# A minibinder against a SnoaL-like domain-containing protein

The target was a SnoaL-like domain-containing protein from leotiomyceta.

Target sequence: MSLPASLPGLTTREAITDCVYRCVNAFDTNDLSLLNTSITEDGVLDLNGKIMRGRSAIQAECFDVVAKLDTTHFVTNVRVNIIDHEAPEPSKAAISATTLAQHYRSGQGTKPDATRYLTGAHYYIDAVRDEKDGLWKAKYWKLKVVWTEGDMGVITGN

Starting binder sequence: MITLEAIKKNPNLYLFMLAMLGYDVSELYEKVKAADSAEAAYEAFREFGKENPEVREEYMADR

Co-folded model of the target and the binder:
């Protein structure tokens, strides 16, 4: 069962913020369809200079590595700067946020003594409203890792 | 460990690892994408280790 991409009754700021939440929920539930509602077709994911251009690269080089794991991403300190705030239907925003992400190897998340990998990062996102479906999507998503803890083997498969 | 054998199998995992550790991998990523062999890609990682001694010490095989 997948989460809905569209939620009724959102304010503009909530709809913009939902771009971020759809993305991280897609990773945590391994839902590629939901991920593709949160990133434009030519969108860019910039992970500390690993600049993945387009949905295909993002899927192969990031999503497929992380989404198979047992993860939860917590996003907080969300600030939405609506760039064209005076437009009757705004279509451009900049979002900043922080994230805490816990990773366990697939299937190990509830086992005693399972090894884990924890990250703290800053998000900087250029978001646009897609005219075709009315959803806000990331055009450029910068992740800057600030701190980590744990066993990188969770990520690399060792 | 970032070894030639590891890079032959999947260089993306080690680029991802370094990025997740907080390193700026922009130059390394482009060099690895441009590499026409596993040996060339591995050399890019070795150069990165020269520029980032902690990486060489903690994660490189010839360390």
């Amino acid at each position: 069962m997948s989460l809905p991409a569209s939620l009724p009754g959102l304010t503009t700021r909530e709809a913009i913020t939902d771009c971020v939440y759809r993305c991280v929920n897609a990773f945590d539930t391994n839902d590629l369809s939901l991920l593709n509602t949160s990133i434009t077709e030519d969108g860019v994911l910039d992970l500390n200079g690993k600049i993945m251009r387009g949905r295909s690269a993002i899927q192969a080089e990031c999503f497929d590595v992380v989404a198979k794991l047992d993860t939860t991403h917590f996003v907080t300190n969300v600030r939405v700067n609506i760039i064209d705030h005076e437009a009757p239907e705004p279509s451009k925003a900049a979002i900043s946020a922080t994230t805490l992400a816990q990773h366990y190897r697939s299937g190990q998340g509830t086992k005693p003594d399972a090894t884990r990998y924890l990250t703290g990062a800053h998000y900087y996102i250029d978001a646009v409203r897609d005219e075709k479906d009315g959803l806000w999507k990331a055009k450029y998503w910068k992740l800057k890792v600030v701190w980590t803890e744990g066993d990188m083997g969770v990520i690399t498969g060792n | 460990m970032i070894t030639l054998e590891a890079i032959k199998k999947n260089p993306n995992l080690y680029l991802f690892m370094l990025a997740m550790l907080g390193y700026d991998v922009s130059e390394l990523y482009e060099k690895v994408k441009a590499a026409d062999s596993a040996e060339a890609a591995y050399e890019a990682f070795r150069e990165f280790g020269k520029e980032n001694p902690e990486v060489r010490e903690e994660y490189m095989a010839d360390r």

All structures and effects on binding described here came from computation rather than experiment.

## The binder's loop and the helix after it

The first trial mutated binder Gly22 to Met, which was predicted to diminish binding. Gly22, in the loop after helix 2, had made a backbone hydrogen bond to target Asn48. Methionine lost that bond and lay against target Val145, Val146 and Trp147. Binder Leu15 and Met20 gained contacts, but Met20 lost its backbone hydrogen bond to target Tyr117. The added nonpolar contact apparently did not repay the lost bonds, and the starting design remained the incumbent, the best design so far.

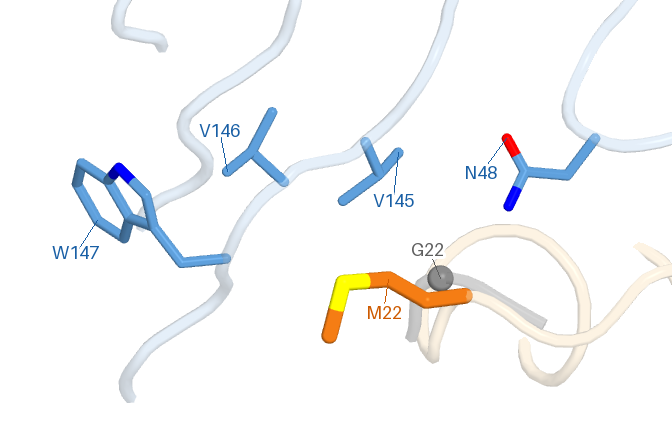
Binder Gly22 to Met near target Asn48 and Val145 to Trp147, with the old side chain in gray, the new one in orange and target residues in blue, as in all close-ups. Here and below, any dashes link polar atoms that lie close in one sampled model; only those that persist from model to model count as bonds in the text.

Mutating the next loop residue, Tyr23 to Asn, left the modelled interaction essentially unchanged. Both residues hydrogen-bonded to target Asn48 through their backbone, which may explain why the side chain mattered little. The incumbent kept its tyrosine.

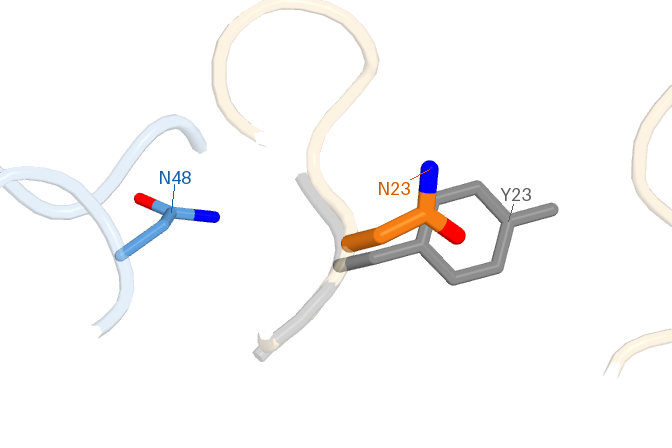
Binder Tyr23 to Asn, with target Asn48.

In helix 3, Tyr29 to Ile was disfavored by the calculation. Tyrosine had rested against target Lys50 and Ile51 and hydrogen-bonded to Glu61, whereas isoleucine reached only Lys50. Binder Ala19 gained a backbone hydrogen bond to target Asn48, but binder Tyr23 and Val25 lost theirs, and Val25 also left target Gly49. This loosening of the loop may have mattered more than the loss of the tyrosine's own contacts.

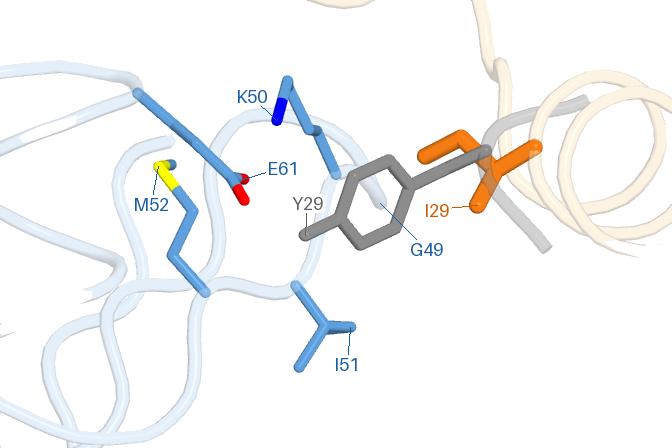
Binder Tyr29 to Ile, with target Gly49 to Met52 and Glu61.

## Helix 2 and the target's nonpolar surface

With Ala19 mutated to Glu, the binder was far less likely to bind, by the model. The alanine's methyl group had sat against target Leu47, and the variant could not be placed reliably on the target. A larger, charged side chain probably could not be accommodated so close to the leucine.

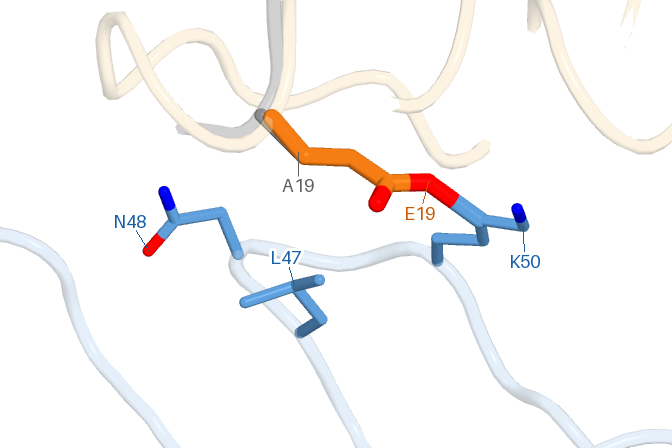
Binder Ala19 to Glu, with target Leu47, Asn48 and Lys50.

The next trial combined Met17 to Glu, Gly22 to Glu and Tyr29 to Phe, and the modelled interaction became much weaker. No dependable binding geometry emerged. The mutations put a charge where Met17 had met target Met152 and Thr156, replaced the glycine bonded to target Asn48, and removed the hydroxyl available to target Glu61. Any of these could have contributed.

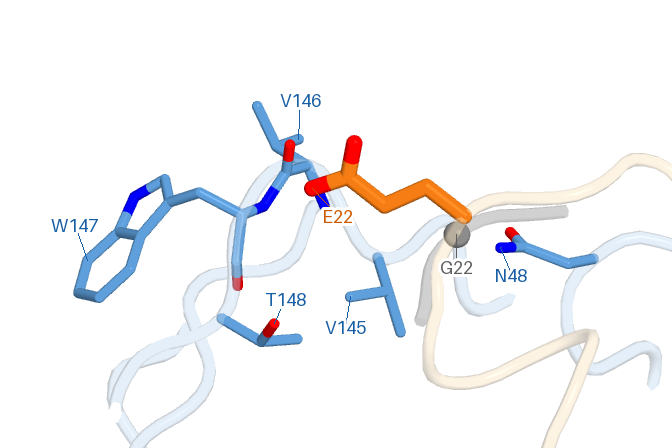
Binder Gly22 to Glu, with target Asn48 and Val145 to Thr148.

Phe16 to Pro was predicted to diminish binding sharply. The binder's phenylalanine had nestled among target Leu47, Lys50, Cys62, Val65, Val66 and Ile155, and the variant's position on the target was uncertain. Proline cannot fill the space of an aromatic ring and lacks the amide hydrogen a helix normally uses, so both packing and fold may have suffered.

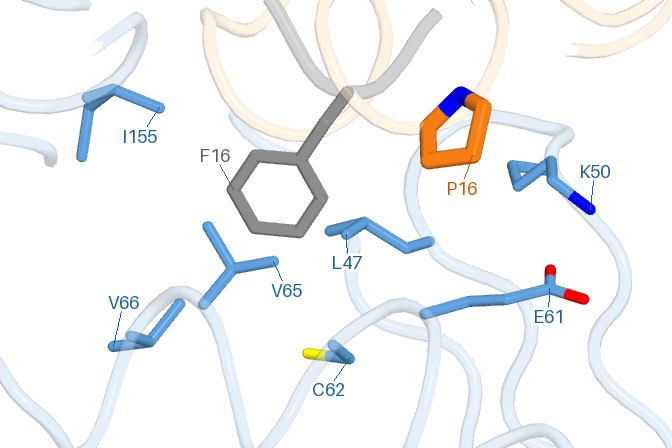
Binder Phe16 to Pro, with target Leu47, Lys50, Glu61, Cys62, Val65, Val66 and Ile155.

The calculation disfavored Met20 to Phe. Like methionine, phenylalanine touched target Leu47 and made a backbone hydrogen bond to Tyr117, and it added packing against Tyr117, Met152 and Ile155. The contacts therefore did not explain the decline, although a rigid ring may fit here less comfortably than a flexible chain.

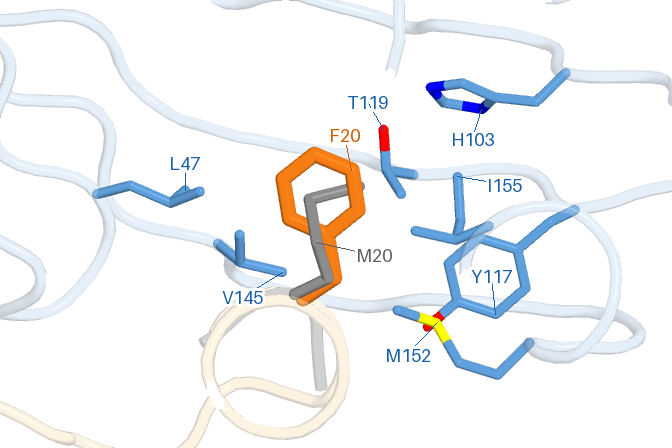
Binder Met20 to Phe, with target residues including Leu47, Tyr117, Met152 and Ile155.

## Around target Leu47 to Lys50

Ser26 to Thr, in helix 3, made no appreciable difference to predicted binding. Serine had leaned on target Gly49, while threonine only grazed Asn48 and Gly49. This contact seemed to contribute little, and the incumbent retained serine.

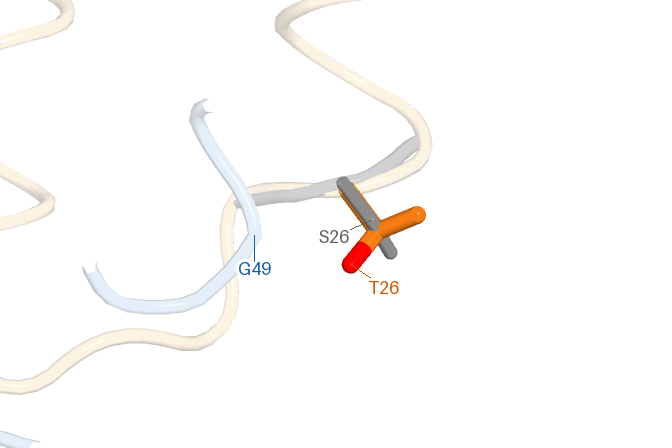
Binder Ser26 to Thr, with target Gly49.

Ala19 to His was strongly disfavored by the calculation. The model found no convincing arrangement to replace the one in which alanine touched target Leu47. Since histidine and glutamate differ in charge but are both larger and more polar than alanine, the site probably called for a small nonpolar residue.

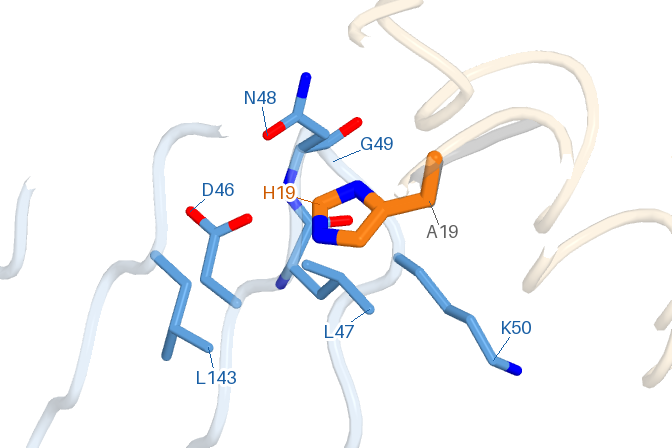
Binder Ala19 to His, laid onto the earlier design's pose, with target Asp46 to Lys50 and Leu143.

The modelled interaction weakened greatly when Val25 was mutated to Asn. This binder loop residue had shared a backbone-to-backbone hydrogen bond with target Asn48 and nestled against Gly49 and Lys50. The variant could not be positioned with any certainty. Asparagine could in principle make the same backbone bond, so valine's branched, nonpolar side chain may have been what held the loop in place.

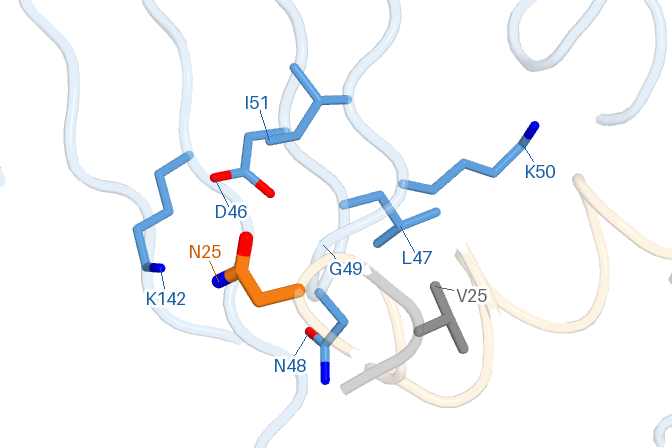
Binder Val25 to Asn, laid onto the earlier design's pose, with target Asp46 to Ile51 and Lys142.

## Across the binder's helices

Together, Asn12 to Gln, Met20 to Gln and Tyr29 to Ala were predicted to boost binding, and this variant became the incumbent. In helix 2, Gln12 kept the hydrogen bond to target Lys50 and the packing against Glu61, but lost the bond to the Glu61 backbone. Gln20 preserved methionine's contacts and also reached target Met152. Ala29 gave up the tyrosine's contacts and merely brushed target Gly49. These changes offered no clear reason for the gain, and no single mutation could be credited.

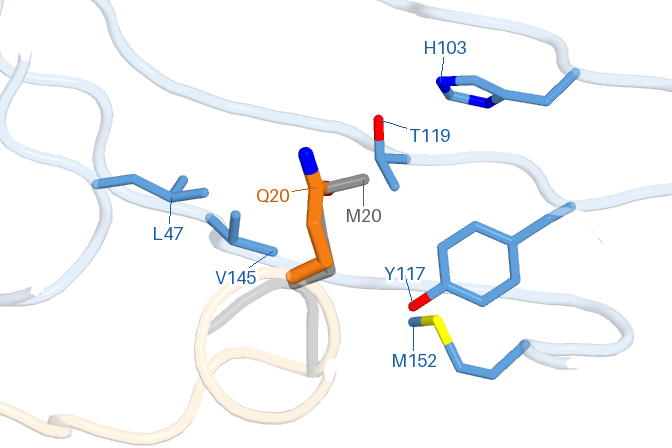
Binder Met20 to Gln, with target residues including Leu47, Tyr117 and Met152.

A variant carrying Tyr14 to Ile, Leu21 to Phe and Arg63 to Ala was less likely to bind, by the model, than the new incumbent. Binder positions 14 and 63 made no lasting contact with the target before or after. Leu21 had touched target Tyr117 and Met152, while phenylalanine kept only Met152. A poorer fit there was plausible, but so was an indirect effect of the other mutations.

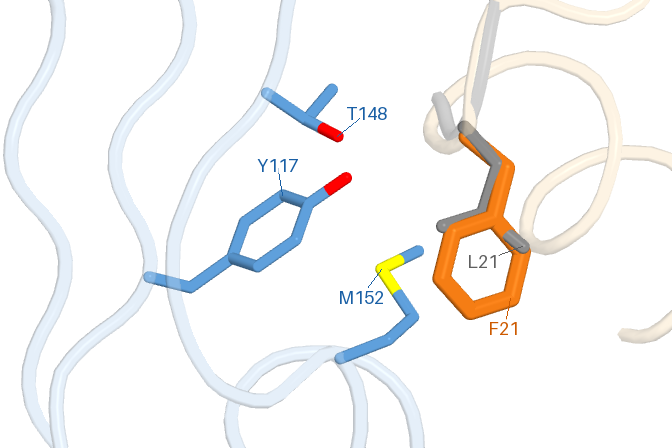
Binder Leu21 to Phe, with target Tyr117, Thr148 and Met152.

Reverting Gln20 to Met strengthened the modelled interaction and gave a new incumbent. Methionine kept the contact with target Leu47 and the backbone hydrogen bond to Tyr117, though it lost the contact with Met152. Its nonpolar side chain probably suited these surroundings better than an amide, which is costly to strip of water. The result also implied that the earlier gain came from Gln12, Ala29 or both.

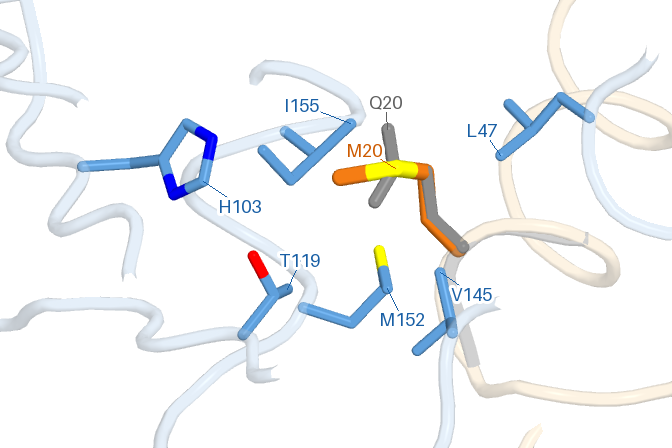
Binder Gln20 to Met, with target residues including Leu47, Met152 and Ile155.

The combination of Ala19 to Asn, Leu21 to Trp and Ser26 to Asp was heavily disfavored by the calculation. The original residues had touched target Leu47, Met152 and Gly49, respectively, and the variant had no trustworthy placement. The result agreed with the earlier intolerance of larger polar residues at position 19, although the bulky tryptophan or charged aspartate could also have been responsible.

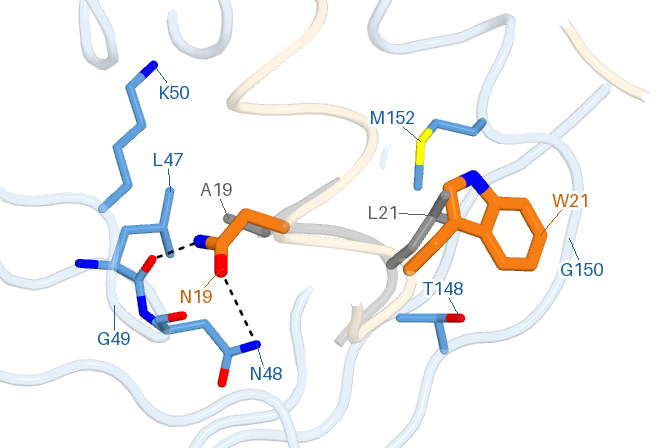
Binder Ala19 to Asn and Leu21 to Trp, with target residues including Leu47 to Lys50 and Met152.

In helix 1, Ile7 to Ala made the binder less likely to bind, by the model. Neither residue consistently touched the target, so the contacts gave no explanation. Isoleucine may have supported the binder's own fold.

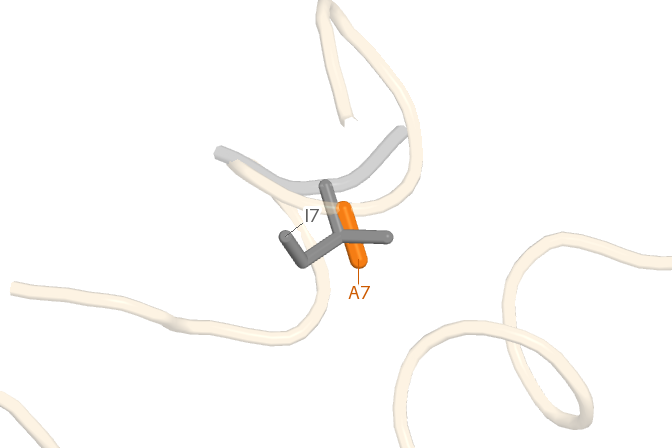
Binder Ile7 to Ala, with no target residue close enough to be drawn.

Ala29 to Asn was predicted to boost binding and was carried forward. Where alanine had only skimmed target Gly49, asparagine settled against Gly49 and Lys50 and hydrogen-bonded to the backbone of Ile51. Its short amide side chain seemed well matched to the exposed backbone of this target strand.

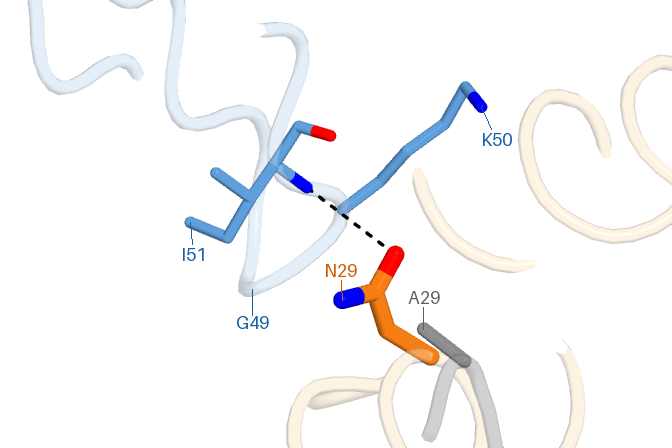
Binder Ala29 to Asn, with target Gly49, Lys50 and Ile51.

## What the target wants from a binder

The best design overall differed from the start only by Asn12 to Gln and Tyr29 to Asn. It was predicted to bind far better, with a confidently modelled interface.

Final binder sequence: MITLEAIKKNPQLYLFMLAMLGYDVSELNEKVKAADSAEAAYEAFREFGKENPEVREEYMADR

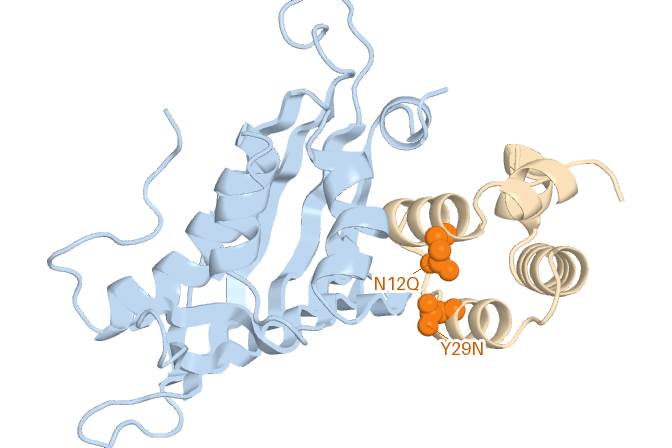
The final complex, with the target in pale blue, the binder in pale orange and the side chains that differ from the start as orange spheres.

The predictions favored a nonpolar face on helix 2. Binder Phe16 supplied an aromatic ring to the patch around target Leu47, Val65, Val66 and Ile155, flanked by Leu13, Met17 and Leu21. Position 19 was best kept as a small alanine, and position 20 as a flexible, nonpolar methionine. In the loop, Gly22, Tyr23 and Val25 held target Asn48 through their backbones, with glycine preferred at 22 and valine at 25, while 23 also tolerated asparagine. At the edges, the favored design had asparagine at 29 bonding to the target's Ile51 backbone and glutamine at 12 bonding to its Lys50, although Gln12 was never tested alone.

The calculations argued against proline at binder position 16, larger polar residues at 19, phenylalanine or glutamine at 20, methionine at 22, asparagine at 25, isoleucine at 29, and trimming Ile7 to alanine. Additional contacts did not by themselves improve predicted binding.